Mutations in an antibody Fv against a ubiquitin-like domain

The target is a ubiquitin-like domain-containing protein from Paramecium.

Target sequence: MIIYGAFDKKFSNNRINMKPFQVDISPNSTIEELKILITLQFTNLSLEEFDILNSQGIRQREISSVQGLYQERQDVIQIFVANSSNLNAACCNLI

Starting antibody Fv, heavy then light, each chain numbered sequentially: VH: EVQLVESGGGLVQPGGSLRLSCAASGYTSSNDVMNWVRQAPGKGLEWMGWIGIGNGNTIYADSVKGRFTFSLDTSKSTAYLQMNSLRAEDTAVYYCARNNPLSGPEYWGQGTLVTVSS VL: DIQMTQSPSSLSASVGDRVTITCKASQNVRYFLAWYQQKPGKAPKALIYSASSLLSGVPYRFSGSGSGTDFTLTISSLQPEDFATYYCQQYYSRRYTFGQGTKVEIK

Predicted structure:
Amino acid sequence: MIIYGAFDKKFSNNRINMKPFQVDISPNSTIEELKILITLQFTNLSLEEFDILNSQGIRQREISSVQGLYQERQDVIQIFVANSSNLNAACCNLI
Amino acid sequence: EVQLVESGGGLVQPGGSLRLSCAASGYTSSNDVMNWVRQAPGKGLEWMGWIGIGNGNTIYADSVKGRFTFSLDTSKSTAYLQMNSLRAEDTAVYYCARNNPLSGPEYWGQGTLVTVSS
Amino acid sequence: DIQMTQSPSSLSASVGDRVTITCKASQNVRYFLAWYQQKPGKAPKALIYSASSLLSGVPYRFSGSGSGTDFTLTISSLQPEDFATYYCQQYYSRRYTFGQGTKVEIK
Repeated sequence: MIIYGAFDKKFSNNRINMKPFQVDISPNSTIEELKILITLQFTNLSLEEFDILNSQGIRQREISSVQGLYQERQDVIQIFVANSSNLNAACCNLI
Repeated sequence: EVQLVESGGGLVQPGGSLRLSCAASGYTSSNDVMNWVRQAPGKGLEWMGWIGIGNGNTIYADSVKGRFTFSLDTSKSTAYLQMNSLRAEDTAVYYCARNNPLSGPEYWGQGTLVTVSS
Repeated sequence: DIQMTQSPSSLSASVGDRVTITCKASQNVRYFLAWYQQKPGKAPKALIYSASSLLSGVPYRFSGSGSGTDFTLTISSLQPEDFATYYCQQYYSRRYTFGQGTKVEIK
């Protein structure tokens, strides 16, 4: 399964060349495994820095299957890399 | 089936340089990494880093960063380890090991001995 | 870096014994844990990946369990060919780390 990736417009990490990319991964793999493969392509990107968004911008849980990225009839699967929204969740747990 | 053969080991004086080769045959995946792992006499395994087969990206262990360089020659299916400024503590058997990053190192070479001695 | 600590560092056992080796990670490595067997003068041989999956050709007396930070390699009935040093290794982080090894010796 080929997944096409891009960085979300608001993603911030100046140490990374934020070019579009591709990942070949099994549909049975997890989102966490997908993230691991992404960090091999972007060696200045840590697992904790980013979340995976599906083609509709919805954050994917790390335990979810890569097969769940398939939305509708599509030739390729598109994802986006976004800054982690869980940063300091314990300190900012107001809403 | 993947087969790995290291070569280029030998005796080198402190401060010297040596290049090791890891020739690969058989199946190849663009997600795979080639690791370099060393083992000093009577000691455990020390991971030295890896190079990405499909992209050439590298990660180095702190113990070798700046002194050792990994490279690939894809036309020969060969990975290289360039070792510079060698020290006595670099005396070890050097292995290459190949893995899919989601399944760990599956294939190991036989190792090549590097002895750094005056 | 994620430190991997094996216990015990060495053990003596008889043929037929059940042997248990533990590996503790300093951080959560999920299931990205491998086990290797190494005999003197030989390259390491992979036994287990993903904490519990046996590689092809590995005898069924070997098993792996655990996830997160605590992992176990078990040999259900030790055989003469099983006297070796065993290593765990995490590959969750891009910077792989090995445990210090556990030597299994004949009593």

Everything below is computed, not measured: the structures are predicted, and a model's judgment of each predicted interface, not a laboratory assay, decided every outcome.

Trial 1 combined two heavy mutations, p.Asn57Asp/p.Leu102Thr. The double mutant ranked far worse than the parent, which stayed as it was. In the parent, Asn57 in CDR2 used its side chain to hydrogen-bond the target's backbone at Leu40 and Gln41 and also touched Thr43. Leu102 in CDR3 covered the target's Glu33, Ile36 and Leu37. The model found no placement it trusted for the mutant, so no new contacts can be read. Threonine is smaller and more polar than leucine and probably covers a greasy patch less well, but the trial cannot separate the two changes.

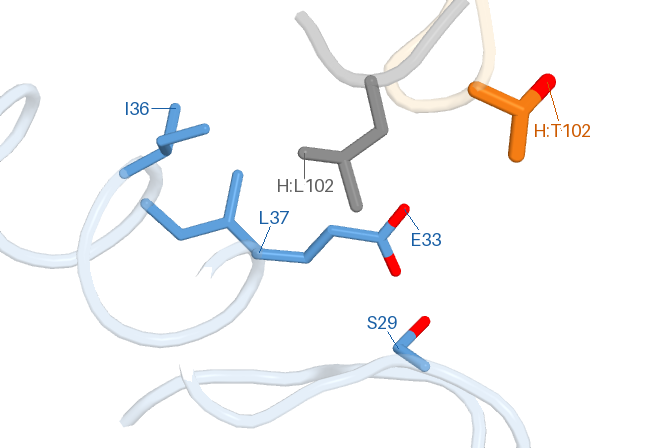
Heavy p.Leu102Thr laid onto the earlier design's pose, near target Ser29, Glu33, Ile36 and Leu37; old side chain gray, new one orange, target residues blue. Only one of the repeated predictions is pictured each time, with dashes for its possible hydrogen bonds; only those that persist from model to model count as bonds in the text.

Trial 2 joined heavy p.Asn57Leu/heavy p.Pro101Arg/light p.Phe32Leu. Predicted binding was far weaker, and the parent was kept. Asn57 had the polar role just described. Pro101, in heavy CDR3, rested against the target's Leu37 and Leu40, while Phe32, in light CDR1, lay against its Glu33 and Ile36. The mutant again had no reliable pose. Leucine at 57 cannot make the side-chain hydrogen bonds that asparagine made, which may have contributed, but the blame cannot be divided among three changes.

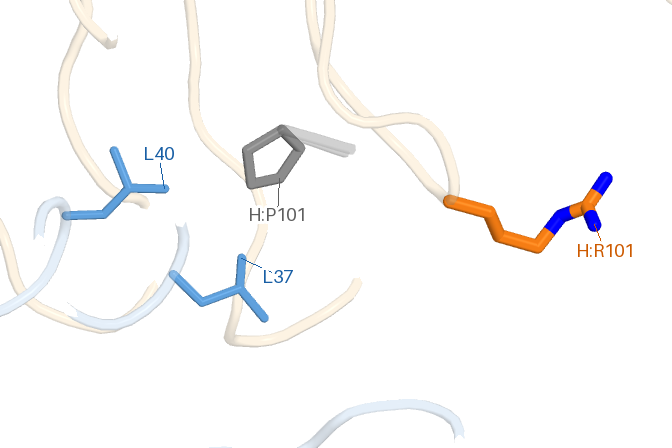
Heavy p.Pro101Arg laid onto the earlier design's pose, with target Leu37 and Leu40.

Trial 3 tested one mutation, light p.Phe32Trp. It ranked far worse than the parent, which was retained. Phe32 had been lying against the target's Glu33 and Ile36. Tryptophan is also aromatic, but it is larger, and the model could not place the complex with confidence. Because this was the only change, the loss belongs to it. A likely reading is that the space here suits a phenylalanine ring and not a bulkier one.

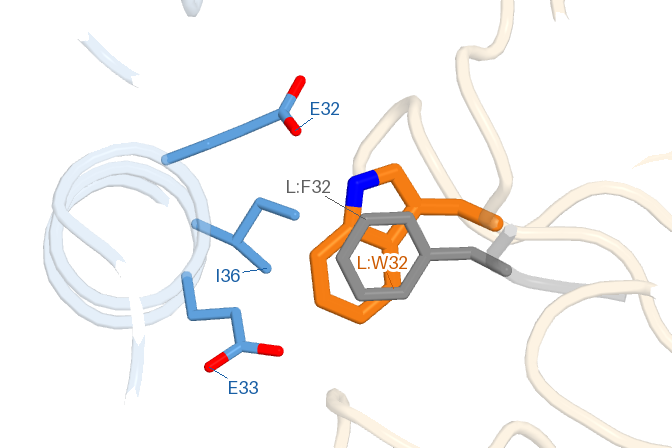
Light p.Phe32Trp beside target Glu32, Glu33 and Ile36.

Trial 4 changed three heavy residues, p.Asn31Ser/p.Ile59Val/p.Leu102Glu. The result was expected to reduce affinity greatly, so the parent remained. Asn31, in CDR1, had hydrogen-bonded through its side chain to the target's backbone at Asp24; Ile59, in CDR2, had touched Thr43; Leu102 had covered Glu33, Ile36 and Leu37. No trustworthy pose came back. Glutamate at 102 would put a negative charge close to the target's own Glu33, a plausible source of repulsion, though the other two changes may have mattered too.

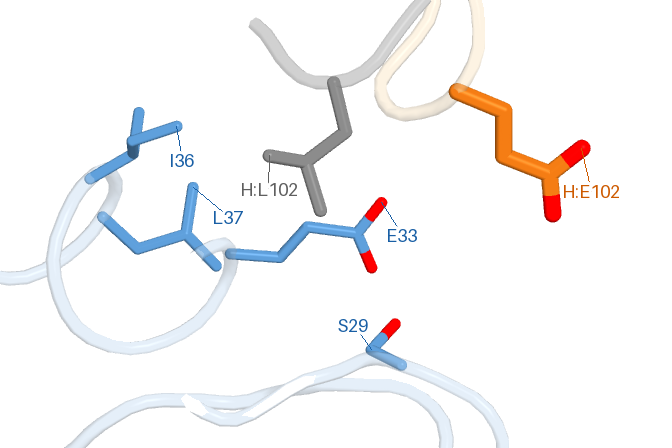
Heavy p.Leu102Glu laid onto the earlier design's pose, near target Ser29, Glu33, Ile36 and Leu37.

Trial 5 made a single change, light p.Tyr92Arg. It ranked worse than the parent, which stayed in place. Tyr92, in light CDR3, had hydrogen-bonded to the target's Glu32 and rested against Ile36 and Leu47. Arginine formed a salt bridge with Glu32 but lost both hydrophobic contacts, and the neighboring light Arg94 let go of Leu40. The new charge pair apparently did not make up for the missing aromatic surface.

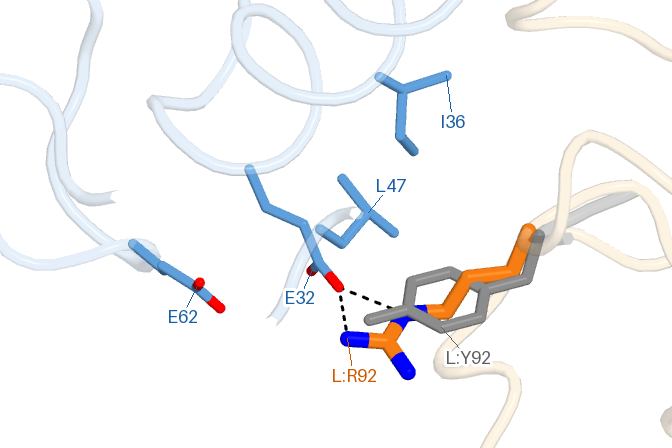
Light p.Tyr92Arg near target Glu32, Ile36, Leu47 and Glu62.

Trial 6 brought together heavy p.Asn57Met/heavy p.Thr58Asn/light p.Tyr92Ile. Predicted binding was far weaker, and the parent was kept. Asn57 and Tyr92 both held the target in the ways already described, whereas Thr58, next door in heavy CDR2, had no steady contact with it. The mutant's pose was not reliable. Methionine and isoleucine both lack side-chain groups suited to replacing the lost hydrogen bonds, which may be part of the reason, but the trial does not say which substitution did the most harm.

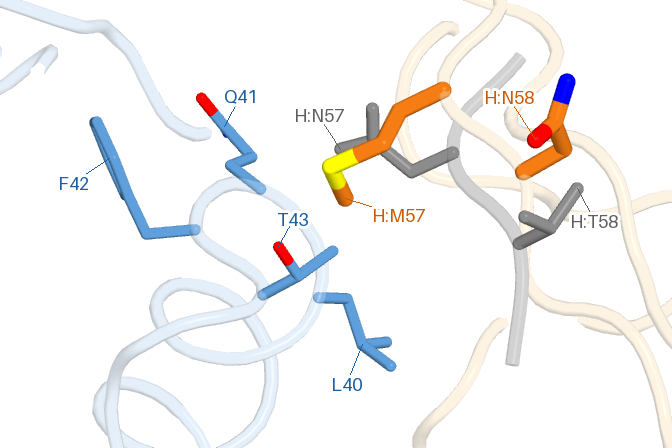
Heavy p.Asn57Met and p.Thr58Asn near target Leu40, Gln41, Phe42 and Thr43.

Trial 7 combined heavy p.Asn31Gln/light p.Phe32Pro/light p.Arg94Phe. It ranked far worse, leaving the parent unchanged. Arg94, in light CDR3, had been a busy residue: its side chain hydrogen-bonded to the target's backbone at Thr39, Phe42, Thr43 and Leu45, and it also lay against Thr39, Leu40 and Thr43. Asn31 and Phe32 had the contacts given earlier. With no dependable pose, none of the replacements can be judged separately. Phenylalanine at 94 could not have made arginine's side-chain hydrogen bonds, and proline at 32 removed an aromatic ring; either could have hurt.

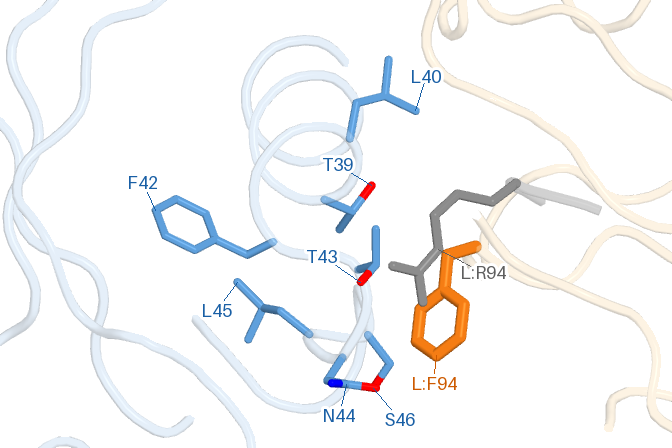
Light p.Arg94Phe near target Thr39, Leu40, Phe42, Thr43, Asn44, Leu45 and Ser46.

Trial 8 put together heavy p.Pro101Met/light p.Phe32Met/light p.Tyr92Lys. This mutant ranked worse than the parent, which was not replaced, but its pose could be read. Met101 touched the target's Ile36 and Leu40, where proline had touched Leu37 and Leu40, and heavy Asn31 picked up Leu37. Met32 sat against Glu32 and Ile36. Lys92 gave up Glu32, Ile36 and Leu47 for a salt bridge with Glu48, and light Arg94 lost Leu40. Trading tyrosine's mixed contacts for a single charge pair may have cost more than the rest gained, though three changes were in play.

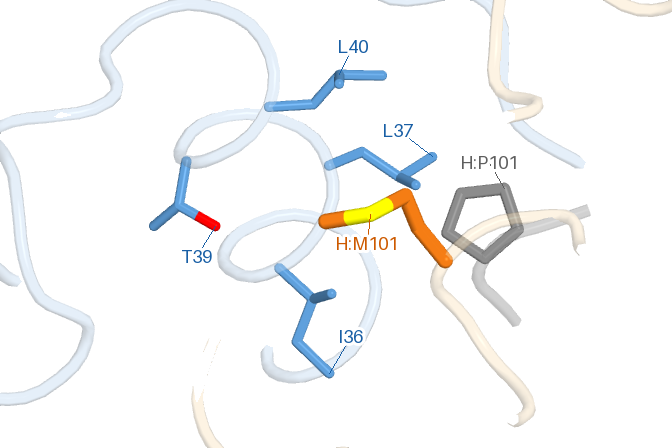
Heavy p.Pro101Met near target Ile36, Leu37, Thr39 and Leu40.

Trial 9 paired heavy p.Ile59Leu/light p.Tyr92Lys. The pair was expected to reduce affinity greatly, and the parent was kept. Ile59 had rested against the target's Thr43, and Tyr92 had served Glu32, Ile36 and Leu47. This time the model had no confidence in where the mutant sat. Lysine has no aromatic ring to cover Ile36 and Leu47, which may explain some of the loss, but the share due to leucine at 59 is unknown.

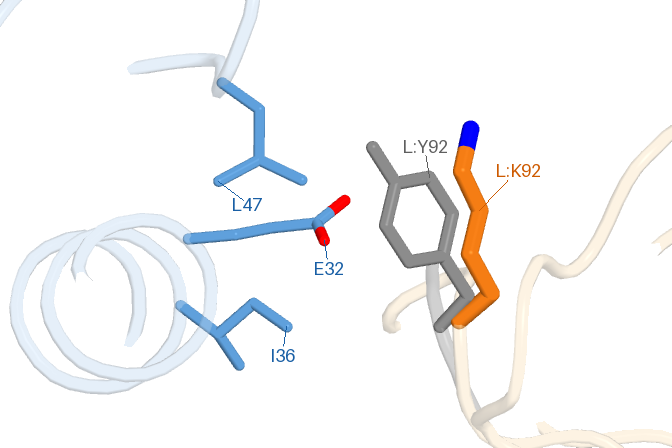
Light p.Tyr92Lys near target Glu32, Ile36 and Leu47.

Trial 10 joined heavy p.Asn31His/light p.Arg94Asn. It ranked about level with the parent, which therefore stayed. His31 kept the side-chain hydrogen bond to the target's backbone at Asp24 and added contacts with Asp24 and Leu37. Asn94 kept only the hydrogen bond to the backbone at Thr39, losing the rest of arginine's network. Perhaps the gain at 31 balanced the loss at 94, or perhaps much of that network counted for little; the pair cannot decide between these.

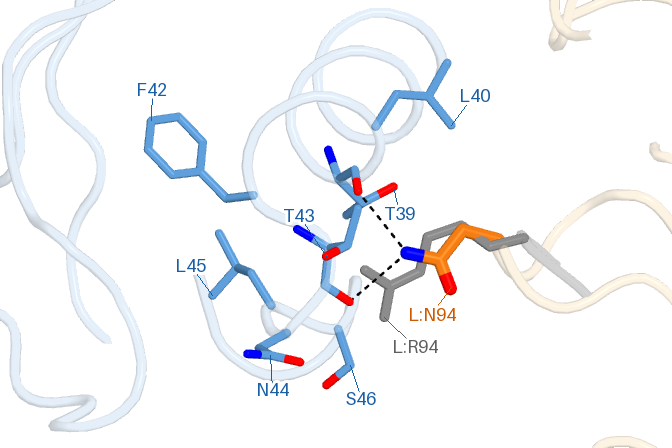
Light p.Arg94Asn near target Thr39, Leu40, Phe42, Thr43, Asn44, Leu45 and Ser46.

Trial 11 was a single mutation, heavy p.Asn57Tyr. Predicted binding was far weaker, and the parent was retained. Asn57 had joined side-chain hydrogen bonds to the backbone at Leu40 and Gln41 with contact on Thr43. Tyrosine is much larger and lacks asparagine's amide, and the model reached no confident placement. As nothing else changed, this trial ties a large loss directly to position 57, probably through that difference in size and polar group.

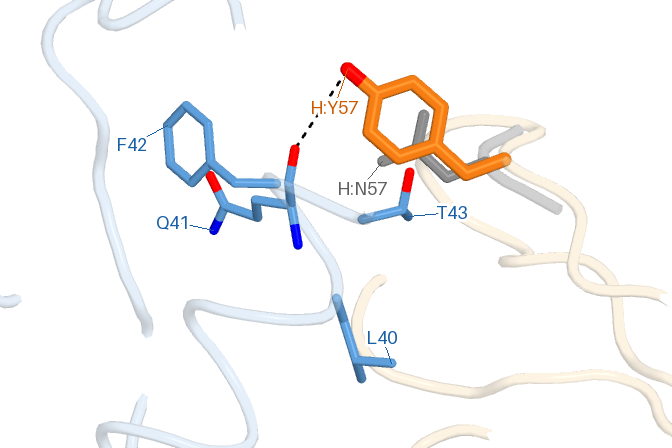
Heavy p.Asn57Tyr near target Leu40, Gln41, Phe42 and Thr43.

Trial 12 changed three heavy residues, p.Ser30Lys/p.Asn100His/p.Pro101Met. It ranked better than the parent and became the new parent, with all three mutations carried forward. Ser30 and Asn100 had made no steady contact; Lys30 now grazed the target's Leu40 and His100 grazed Leu37. Met101 reached Ile36 as well as Leu37 and Leu40. Asn31 gained Leu37, and the side chain of heavy Asn55 gained a hydrogen bond to the backbone at Leu40, while light Arg94 lost its contact with Leu40. Methionine's longer nonpolar side chain plausibly helped, but the credit is shared.

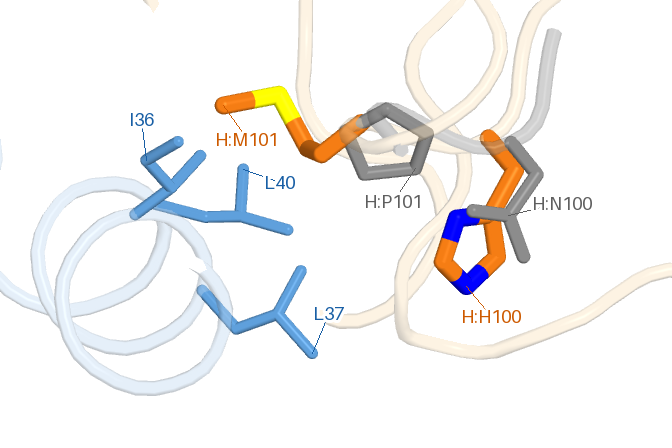
Heavy p.Pro101Met and p.Asn100His near target Ile36, Leu37 and Leu40.

Trial 13 tested heavy p.Asn99Gly/light p.Arg94Gln on that new parent. It ranked better again, so both mutations were kept in the next parent. Position 99, in heavy CDR3, had no steady contact before or after. Gln94 held on to the hydrogen bond with the backbone at Thr39 and to contacts with Thr39 and Thr43, but lost the bonds at Phe42, Thr43 and Leu45. Fewer contacts accompanied a better rank, so the contacts do not explain the gain, nor do they show which mutation brought it.

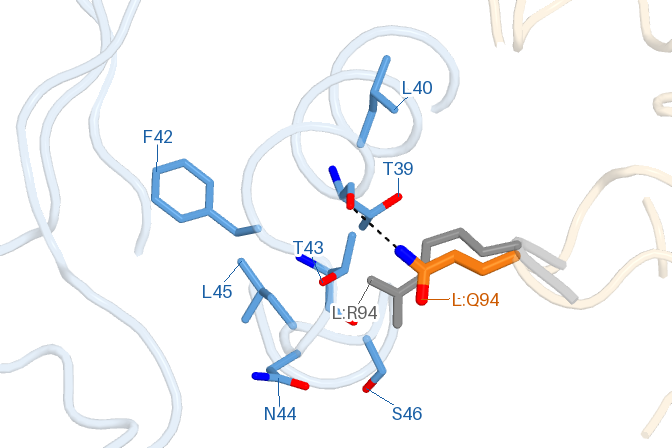
Light p.Arg94Gln near target Thr39, Leu40, Phe42, Thr43, Asn44, Leu45 and Ser46.

Trial 14 made one change, heavy p.Met101Arg. Predicted binding was stronger, and the mutant became the parent. Met101 had been touching the target's Ile36 and Leu40; Arg101 covered Ile36, Leu37 and Leu40. Heavy His100 now rested firmly against Leu37 and light Tyr92 regained Ile36, while light Gln94 lost its contact with Thr39. No salt bridge appeared, so the likely benefit is the reach of arginine's long side chain, whose carbon portion can lie along nonpolar residues.

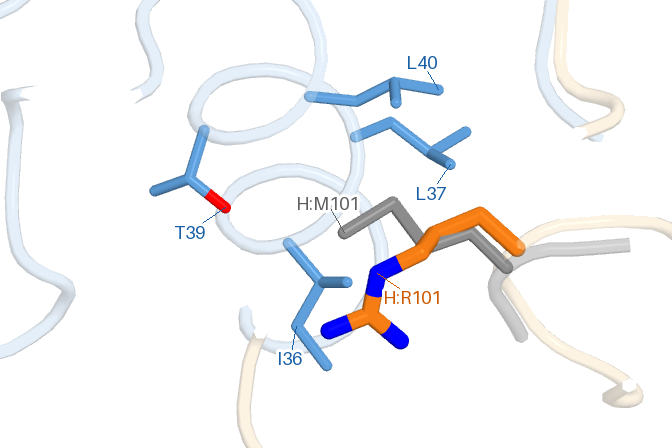
Heavy p.Met101Arg near target Ile36, Leu37, Thr39 and Leu40.

Trial 15 was heavy p.Asn31Ile alone. It ranked worse, and the parent stayed. Asn31 had paired its side-chain hydrogen bond to the backbone at Asp24 with contact on Leu37. Ile31 touched Leu40 instead and made no hydrogen bond; His100 also lost Leu37, and Arg101 lost Leu40. A purely nonpolar side chain cannot replace the lost hydrogen bond, which probably explains part of the drop.

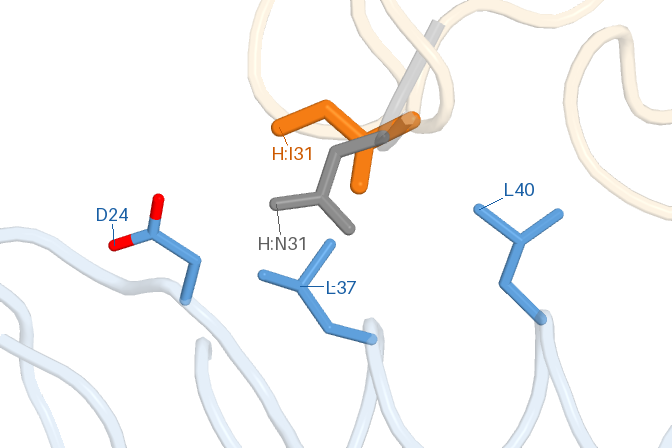
Heavy p.Asn31Ile near target Asp24, Leu37 and Leu40.

Trial 16 combined heavy p.Lys30Ser/p.Gly99Asn/p.Arg101Pro, restoring the starting residues at these three positions. It ranked far worse, and the parent was kept. Ser30 only brushed the target's Gln22 and Gln41, Asn99 brushed Leu40, and Pro101 made slight contact with Leu37 where arginine had covered three residues. Asn31 and His100 lost Leu37, and Tyr92 lost Ile36, although Gln94 gained Thr39 and Thr43. The shorter proline probably left nonpolar surface uncovered, but the three reversals were not tested apart.

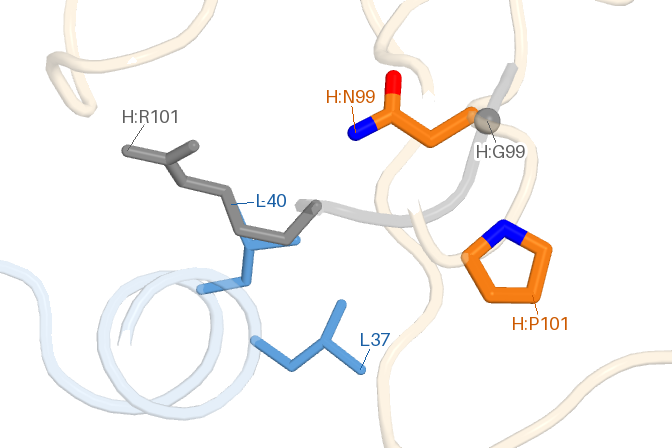
Heavy p.Arg101Pro and p.Gly99Asn, with the old binder laid onto the new pose, near target Leu37 and Leu40.

Trial 17 tested light p.Leu55Gln. It ranked about the same as the parent, which was left unchanged. Residue 55, in light CDR2, had no steady contact with the target as leucine and none as glutamine. A nonpolar-to-polar swap away from the interface would be expected to matter little to predicted binding.

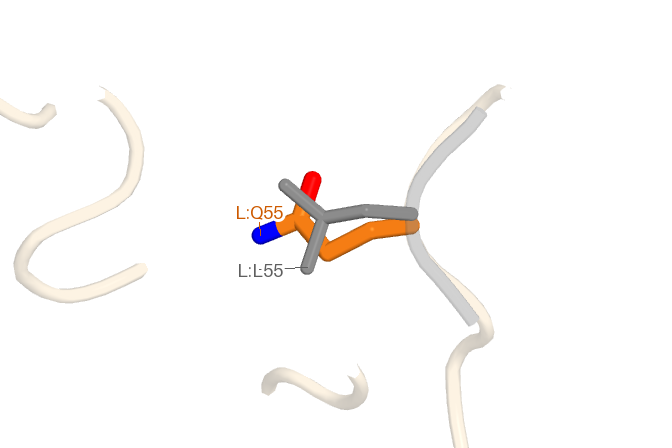
Light p.Leu55Gln, with no target residue close enough to be drawn.

The best design was therefore the parent from trial 14. It carries heavy p.Ser30Lys/p.Asn99Gly/p.Asn100His/p.Pro101Arg and light p.Arg94Gln, and it ranked far better than the start.

Final antibody Fv, heavy then light: VH: EVQLVESGGGLVQPGGSLRLSCAASGYTSKNDVMNWVRQAPGKGLEWMGWIGIGNGNTIYADSVKGRFTFSLDTSKSTAYLQMNSLRAEDTAVYYCARGHRLSGPEYWGQGTLVTVSS VL: DIQMTQSPSSLSASVGDRVTITCKASQNVRYFLAWYQQKPGKAPKALIYSASSLLSGVPYRFSGSGSGTDFTLTISSLQPEDFATYYCQQYYSQRYTFGQGTKVEIK

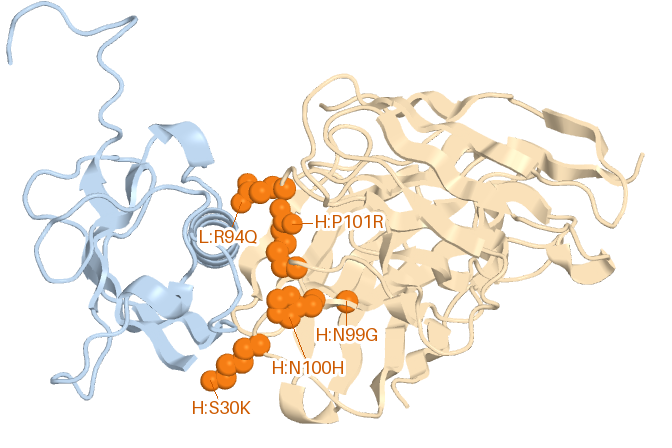
The whole final complex, target pale blue and binder pale orange, with side chains that differ from the start shown as orange spheres.

What the predictions favor is a binder that covers the target's nonpolar patch of Ile36, Leu37 and Leu40 while meeting the polar groups around it. At heavy 101, a long side chain suited that patch: arginine beat methionine in a direct comparison, and proline came back only in a trial that lost badly. Arginine there also appeared in a failed triple mutant, so it depends on its surroundings. Heavy 57 favors asparagine; aspartate, leucine, methionine and tyrosine all sat in designs that ranked far worse, with tyrosine tested alone. Heavy 31 wants a polar side chain that can reach the backbone at Asp24: asparagine served, histidine was tolerated in a pair, and isoleucine alone was worse. Light 32 favors phenylalanine, since tryptophan alone failed and leucine, proline and methionine appeared only in losing combinations. Light 92 favors tyrosine, which joins a hydrogen bond to Glu32 with nonpolar contact; arginine alone gave up the second part, and lysine and isoleucine never appeared in a winner. Heavy 102 is best left as leucine, and heavy 59 as isoleucine, though neither was tested alone. Light 94 is more forgiving: glutamine was part of an improvement and asparagine of a tie, so arginine's wide network was not essential. The main things to avoid are oversized rings at heavy 57 and light 32, charge in place of tyrosine at light 92, and the loss of hydrogen bonds to the target's backbone at heavy 31 and 57.